A binder for the acyl carrier protein from Cytophagales faced a mixed chemical surface: helices on which small and nonpolar residues lay among charged and polar ones. It had to cover the nonpolar patches without cutting polar groups off from both water and a bonding partner. Substitutions in a nanobody were ranked against this site. All structures and binding effects, however believable, were computed rather than measured.

Target: MTASQINNRLQGILTNIGISLTALTDQANFARDLGLDSLDVTDLLIQVEASFGIRIPDEDWGKLQTVGQVKDYIANETIFDSGQSA

Starting nanobody: QVQLQESGGGLVQPGGSLRLSCAASGFTSSDSVMSWVRQAPGEGREWVSSIDDEDGTTFYAKSVKGRFTIARDNVKNTLYLLMDSLKSDDTAVYYCAKFIFIGPGVTLSWGQGTQVTVSS

This is the structural model for those sequences.
Amino acid sequence: MTASQINNRLQGILTNIGISLTALTDQANFARDLGLDSLDVTDLLIQVEASFGIRIPDEDWGKLQTVGQVKDYIANETIFDSGQSA
Amino acid sequence: QVQLQESGGGLVQPGGSLRLSCAASGFTSSDSVMSWVRQAPGEGREWVSSIDDEDGTTFYAKSVKGRFTIARDNVKNTLYLLMDSLKSDDTAVYYCAKFIFIGPGVTLSWGQGTQVTVSS
Repeated sequence: MTASQINNRLQGILTNIGISLTALTDQANFARDLGLDSLDVTDLLIQVEASFGIRIPDEDWGKLQTVGQVKDYIANETIFDSGQSA
Repeated sequence: QVQLQESGGGLVQPGGSLRLSCAASGFTSSDSVMSWVRQAPGEGREWVSSIDDEDGTTFYAKSVKGRFTIARDNVKNTLYLLMDSLKSDDTAVYYCAKFIFIGPGVTLSWGQGTQVTVSS
């Protein structure tokens, strides 16, 4: 997937949850800045898994606290799945 | 609106096989994904498999890879999940989902679910 496709799909998911487009910065924290509770974040990550076709192991959920961190995780899982890195 | 109807669930013994179907109606978009998500009793939802409608790329959760196959029949507009080597851990309600991405938004539709029970 291209970075543009990742951004567009993630933006669609986040706005569907109720977050305004102007609040979606890479540094935006789901809990502190966007007001999502633990159930909202759980729902978000399931939608990310389903719509991008990636697995987010339980140990990685705590590392995904900002919009940018989720974007980077998706890019790593969809572009470099054989141990190569950018 | 997209309407999704699952079928094909049932009771099977460990090691058995089932084929789930999800009949879809409504418009399609080049930027859409269809998925299977399951929920076991008393647990949260777990992503199982996805297919990207644009290029047909398939994805599987590690727990089902090699045992489950996702496929789409574009003529019948039907999504399938072929489940082989079923285990008791696979017992769940299986939901079909479709994500349609249009501009800055998404349309997400869910089916009503079909029960799969793996028990001896």

Numbering ran sequentially along each chain, not by an antibody scheme, and residues not marked as the target's are the nanobody's. At the start, framework W47 lay across target E49, A50, G53, I54 and R55, while CDR3 reached the helix bearing target R9, G12, I13 and N16. Each variant was built from and compared with the incumbent, the best design so far.

## Variant 1

S35->D altered a CDR1 serine that rested on target A50 and hydrogen-bonded to its backbone. The calculation strongly disfavored it. No reliable bound structure emerged, but a carboxylate would probably be costly to bury here and could not replace serine as a hydrogen-bond donor.

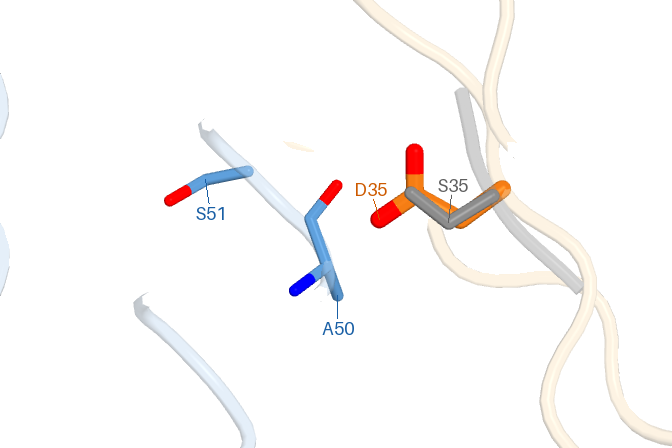
S35->D laid onto the earlier pose near target A50 and S51, with the old side chain gray, the new one orange and target residues blue. These views use one predicted model apiece and draw its polar contacts as dashes; a bond that most other predictions lack is treated as absent in the text.

## Variant 2

E54->Q in CDR2 accompanied F101->L and V106->L in CDR3. E54 had grazed target Q5, F101 had covered target R9 and S51, and V106 had met target G12, I13 and N16. The combination was predicted to be deleterious. Its placement was uncertain, and losing the aromatic ring was only one possible cause.

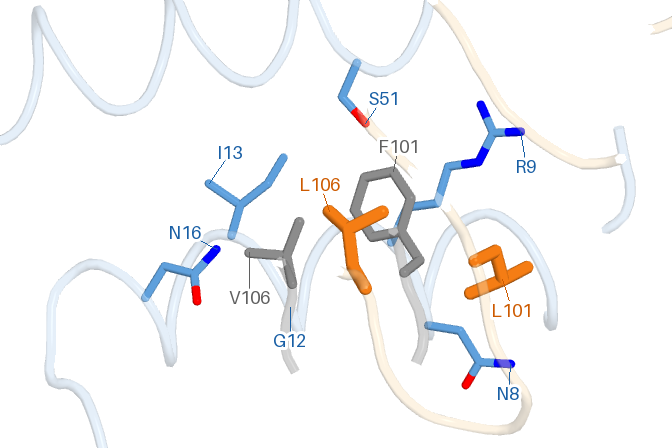
V106->L and F101->L near target R9, G12, I13, N16 and S51.

## Variant 3

D52->Q and T57->S changed CDR2, and G105->Y changed CDR3. D52 had formed a salt bridge with target R9, T57 had lacked a steady contact, and G105 had brushed target G12. The modelled interaction got stronger, and all three were carried forward.

Q52 only skimmed target M1 and R9, as Y105 did target G12 and T15, but P104 gained a backbone-to-backbone hydrogen bond with target G12. A better-seated CDR3 may have outweighed the lost salt bridge.

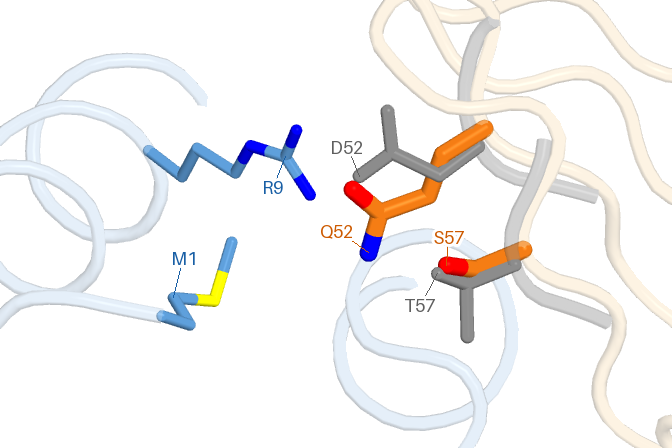
D52->Q and T57->S with target M1 and R9.

## Variant 4

D31->G removed CDR1's salt bridge to target R9. In CDR3, F99->Y altered a ring lying on target Q47, A50 and S51, and L108->Q replaced a leucine against target Q47. The set was predicted to be strongly deleterious. No dependable pose resulted; both the lost charge pair and the added polarity could have contributed.

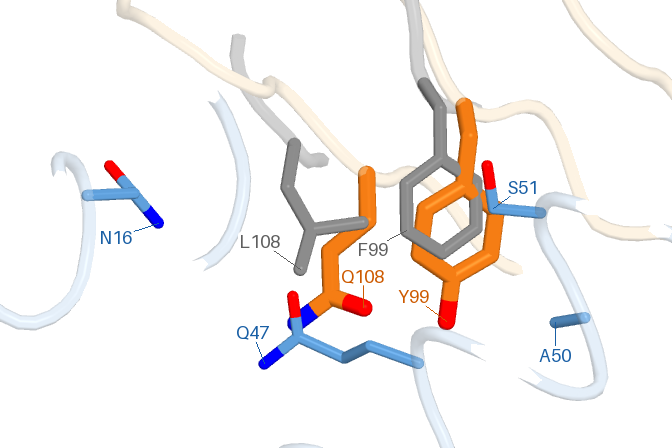
F99->Y and L108->Q near target N16, Q47, A50 and S51.

## Variant 5

D31->Y and S35->Q changed the partners of target R9 and A50. P104->G replaced a proline that touched target L21 and made backbone hydrogen bonds to target G12 and T15. The modelled interaction became much weaker, with no clear binding geometry. Glycine may have loosened CDR3, while the larger CDR1 residues may have fitted poorly.

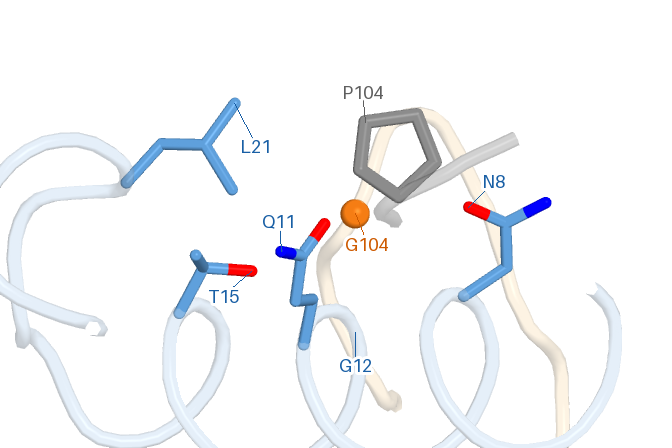
P104->G laid onto the earlier pose near target G12, T15 and L21.

## Variant 6

Q52->Y, G103->N and L108->S came together. Q52 had lightly touched target M1 and R9, CDR3's G103 had grazed target N8, and L108 had leaned on target Q47. This variant was heavily disfavored by the calculation.

Y52 packed against target M1 and F52, hydrogen-bonding to the latter's backbone. However, S108 scarcely reached target N16 and Q47, and P104 lost its bond to target G12 and its packing with target L21. The CDR2 gains apparently could not offset the CDR3 losses.

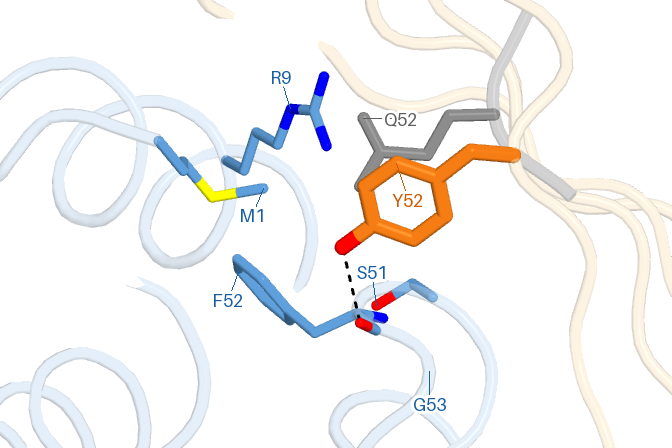
Q52->Y near target M1, R9 and F52.

## Variant 7

V33->A shortened a CDR1 contact with target S51, F99->L removed the ring on target Q47, A50 and S51, and Y105->R replaced a tyrosine skimming target G12 and T15. The predicted effect was severely deleterious. The complex was poorly defined, but shrinking two neighbors of target S51 plausibly left a gap.

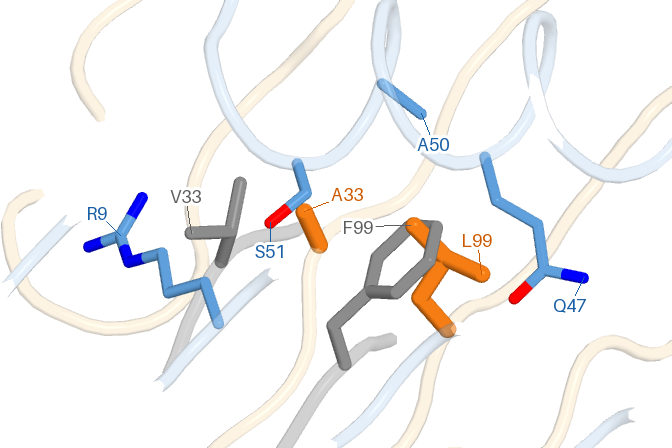
F99->L and V33->A near target Q47, A50 and S51.

## Variant 8

S50->R and F59->W in CDR2 joined Y105->R. S50 had hydrogen-bonded to the backbone of target A50, F59 had covered target G53, and Y105 had brushed target G12 and T15. The calculation strongly disfavored the trio and found no trustworthy pose. Larger CDR2 side chains may have prevented a close approach to the target's backbone.

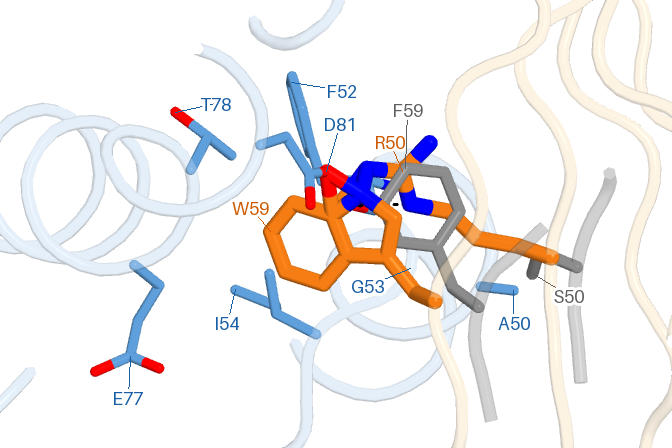
S50->R and F59->W near target A50, F52, G53 and I54.

## Variant 9

F101->I, G103->L and P104->G all fell in CDR3. F101 had rested on target R9 and S51, G103 had grazed target N8, and P104 had engaged target G12, T15 and L21. The modelled interaction weakened greatly. Without a reliable structure the cause remained open, though exchanging glycine and proline for other residues could have reshaped the loop.

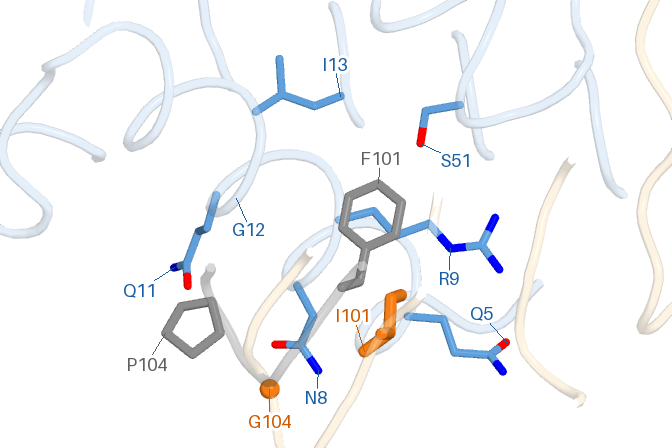
F101->I and P104->G near target R9, Q11, G12 and S51.

## Variant 10

S30->D in CDR1 and T107->E in CDR3 changed residues without steady contacts, while V106->A trimmed a valine on target G12 and N16. The combination was predicted to be beneficial and became the incumbent.

A106 still touched target G12, and its backbone hydrogen-bonded to target N16. D30 made no steady contact, and E107 just reached target N16. F101 and L108 gained packing with target I13, and Y105 with target L21, suggesting that the loop had resettled, although no single substitution could be credited.

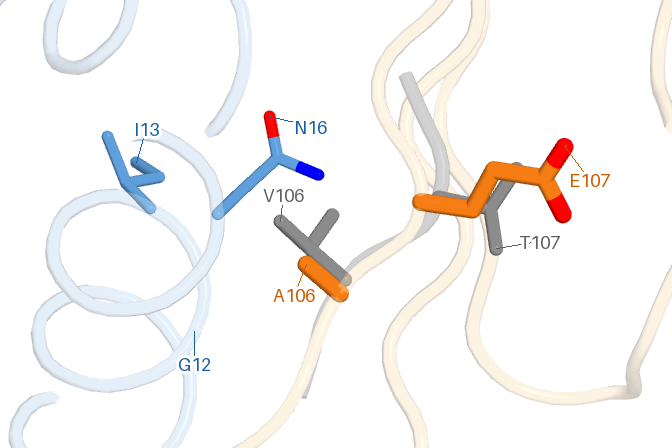
V106->A and T107->E near target G12, I13 and N16.

## Variant 11

G103->N, P104->L and A106->N again changed CDR3. G103 had brushed target N8, P104 had engaged target Q11, G12, T15 and L21, and A106 had met target G12 and N16. A much weaker modelled interaction followed.

N103 had no steady partner, L104 only grazed target L21, and N106 kept just its packing with target G12. Y105 and L108 lost packing, and framework R45 lost a salt bridge to target D43. The loop had probably lost the shape that aligned its backbone hydrogen bonds.

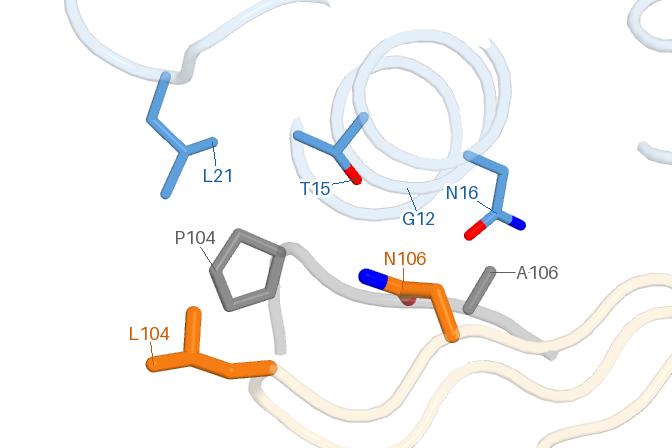
P104->L and A106->N near target G12, T15, N16 and L21, with the old binder laid onto the new pose.

## Variant 12

S35->W, F99->Y and L108->N replaced the serine bonded to target A50, the ring on target Q47, A50 and S51, and the leucine against target I13, N16 and Q47. They were predicted to be highly deleterious. No pose was convincing; crowding by tryptophan and added polarity at packed positions were both plausible causes.

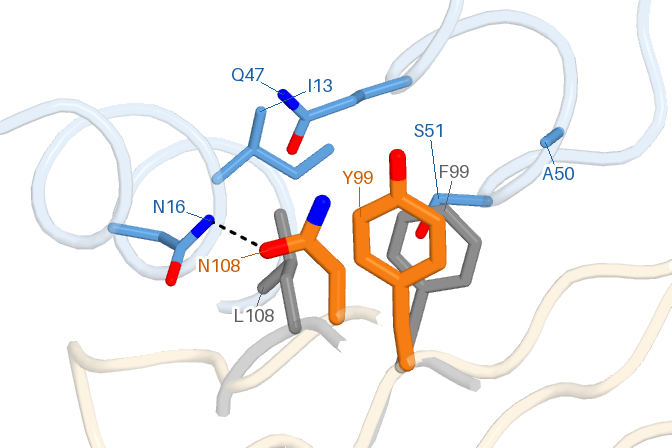
F99->Y and L108->N near target I13, N16, Q47, A50 and S51.

## Variant 13

A106->M lengthened the residue that touched target G12 and hydrogen-bonded through its backbone to target N16. The substitution was predicted to be neutral, and alanine stayed. Methionine kept both contacts and added packing with target I13 and N16. However, R45, Y105 and L108 lost packing with target I46, L21 and I13, respectively, which may have cancelled the gain.

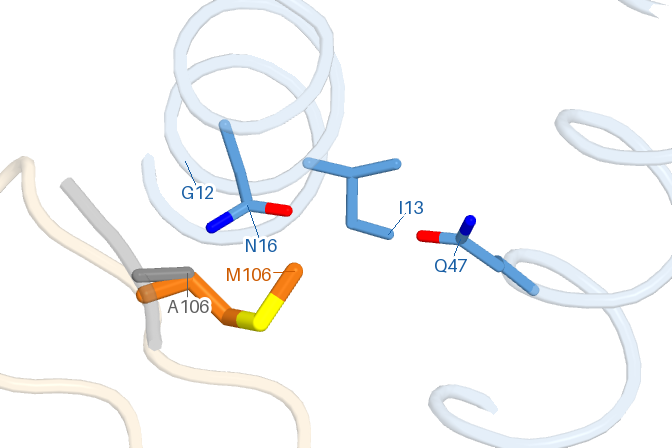
A106->M near target G12, I13, N16 and Q47.

## Variant 14

F99->S removed the ring over target Q47, A50 and S51, while P104->A and A106->S changed two residues that gripped the helix around target G12. The calculation disfavored this variant by a wide margin. Its binding mode was unresolved, but lost nonpolar surface and a more flexible loop were reasonable suspects.

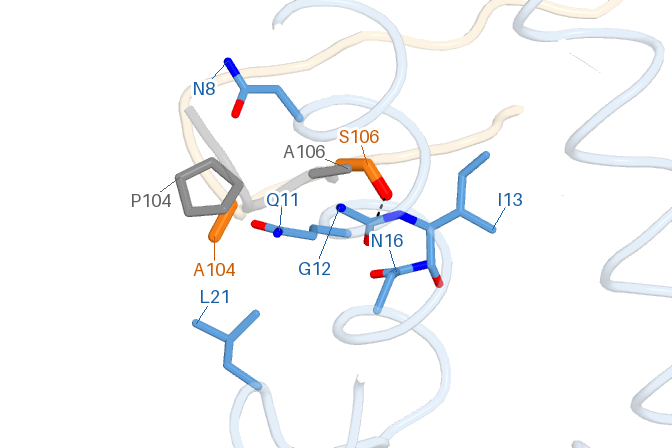
P104->A and A106->S near target Q11, G12, N16 and L21.

## Variant 15

Y105->R, this time alone, replaced a tyrosine that now lay against target T15 and L21. The modelled interaction got weaker. Arginine merely brushed target G12, suggesting that a flexible, charged chain covered this patch less well than an aromatic ring.

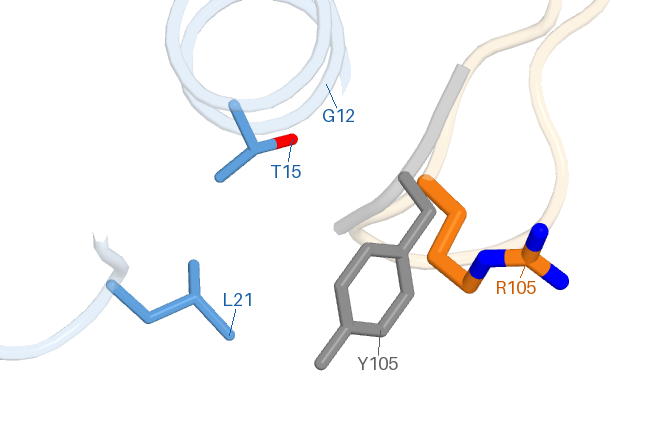
Y105->R near target G12, T15 and L21.

## Variant 16

V33->G, F99->N and F101->Q changed three residues surrounding target S51. F99 had also touched target Q47 and A50, and F101 target R9 and I13. The prediction was strongly deleterious, with no well-defined complex. Stripping so much hydrophobic surface probably dismantled the cluster.

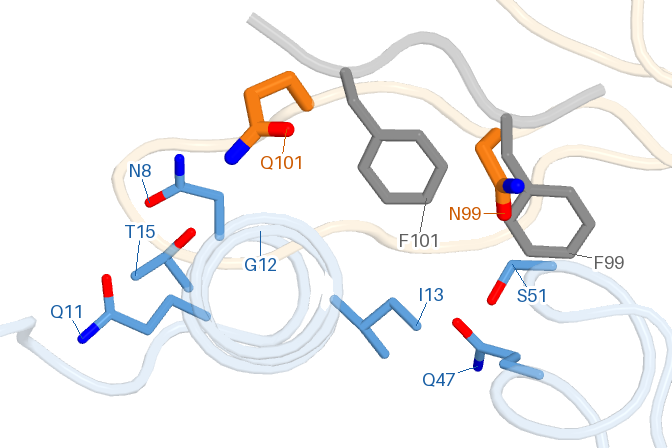
F99->N and F101->Q laid onto the earlier pose near target I13, Q47 and S51.

## Variant 17

A106->L enlarged the alanine that contacted target G12 and N16. The calculation strongly favored it, and it became the incumbent.

Leucine packed against target G12, I13 and N16. The backbone hydrogen bonds to target N16 and T15 disappeared, as did the packing of S35 with target A50 and L108 with target I13. Leucine may have filled the space beside the target's glycine better than alanine, with less flexibility to surrender than methionine, but the contacts alone did not explain so large a gain. The result also cast suspicion on the other substitutions in variant 2, albeit in a different background.

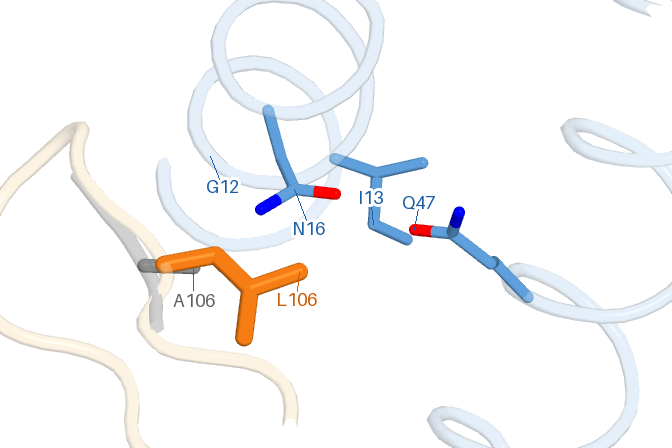
A106->L near target G12, I13, N16 and Q47.

## Variant 18

V33->A, F99->Y and L106->V altered the valine on target S51, the ring on target Q47, A50 and S51, and the leucine on target G12, I13 and N16. The modelled interaction became far weaker, and no pose could be trusted. Smaller side chains and a buried hydroxyl may each have hurt; every variant with Y99 fared badly, but none isolated it.

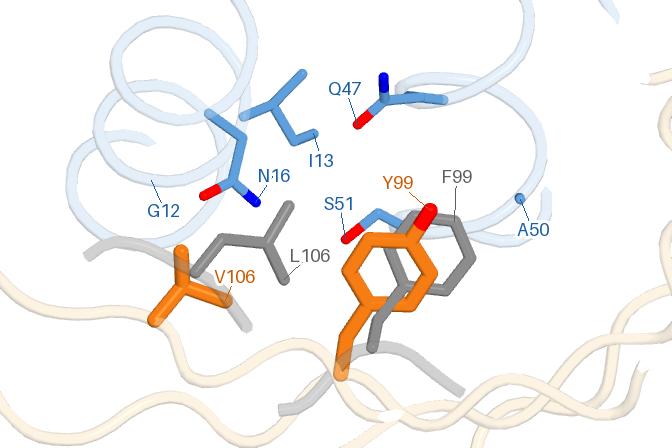
L106->V and F99->Y near target G12, I13, N16, Q47, A50 and S51.

## The overall ranking

Variant 17 ranked best, with predicted binding far stronger than that of the start. It carried S30->D, D52->Q, T57->S, G105->Y, V106->L and T107->E.

Final nanobody: QVQLQESGGGLVQPGGSLRLSCAASGFTSDDSVMSWVRQAPGEGREWVSSIQDEDGSTFYAKSVKGRFTIARDNVKNTLYLLMDSLKSDDTAVYYCAKFIFIGPYLELSWGQGTQVTVSS

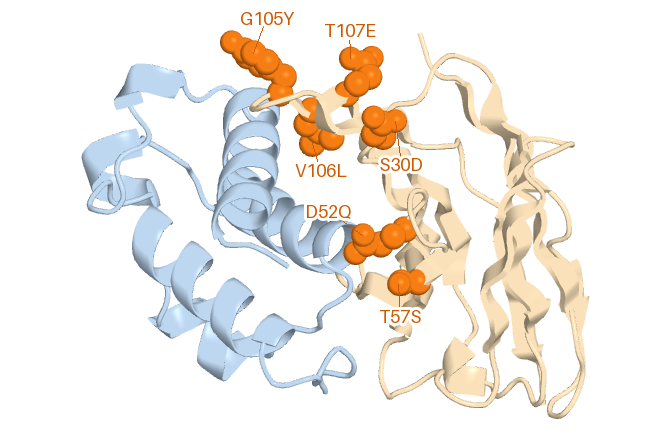
The final complex, with the target pale blue, the binder pale orange and side chains that differ from the start as orange spheres.

The predictions favored a largely hydrophobic CDR3. Single substitutions gave the clearest evidence: leucine outranked alanine at 106, against target G12, I13 and N16, where methionine brought no gain, and tyrosine outranked arginine at 105, against target L21. Combined substitutions suggested keeping P104 for its backbone bond to target G12, L108 against target Q47, and V33, F99 and F101 around target S51.

The favored model also kept small hydrogen-bonding residues, S35 and S50, at the backbone of target A50, and polar partners, D31 and Q52, for target R9. F59 covered target G53. Framework W47 spanned the surrounding patch, V37 met target I46, and R45 paired with target D43, though these three were never varied. Overall, the predictions argued against charge or bulk beside target A50, smaller or more polar residues in the hydrophobic cluster, and loss of the CDR3 proline.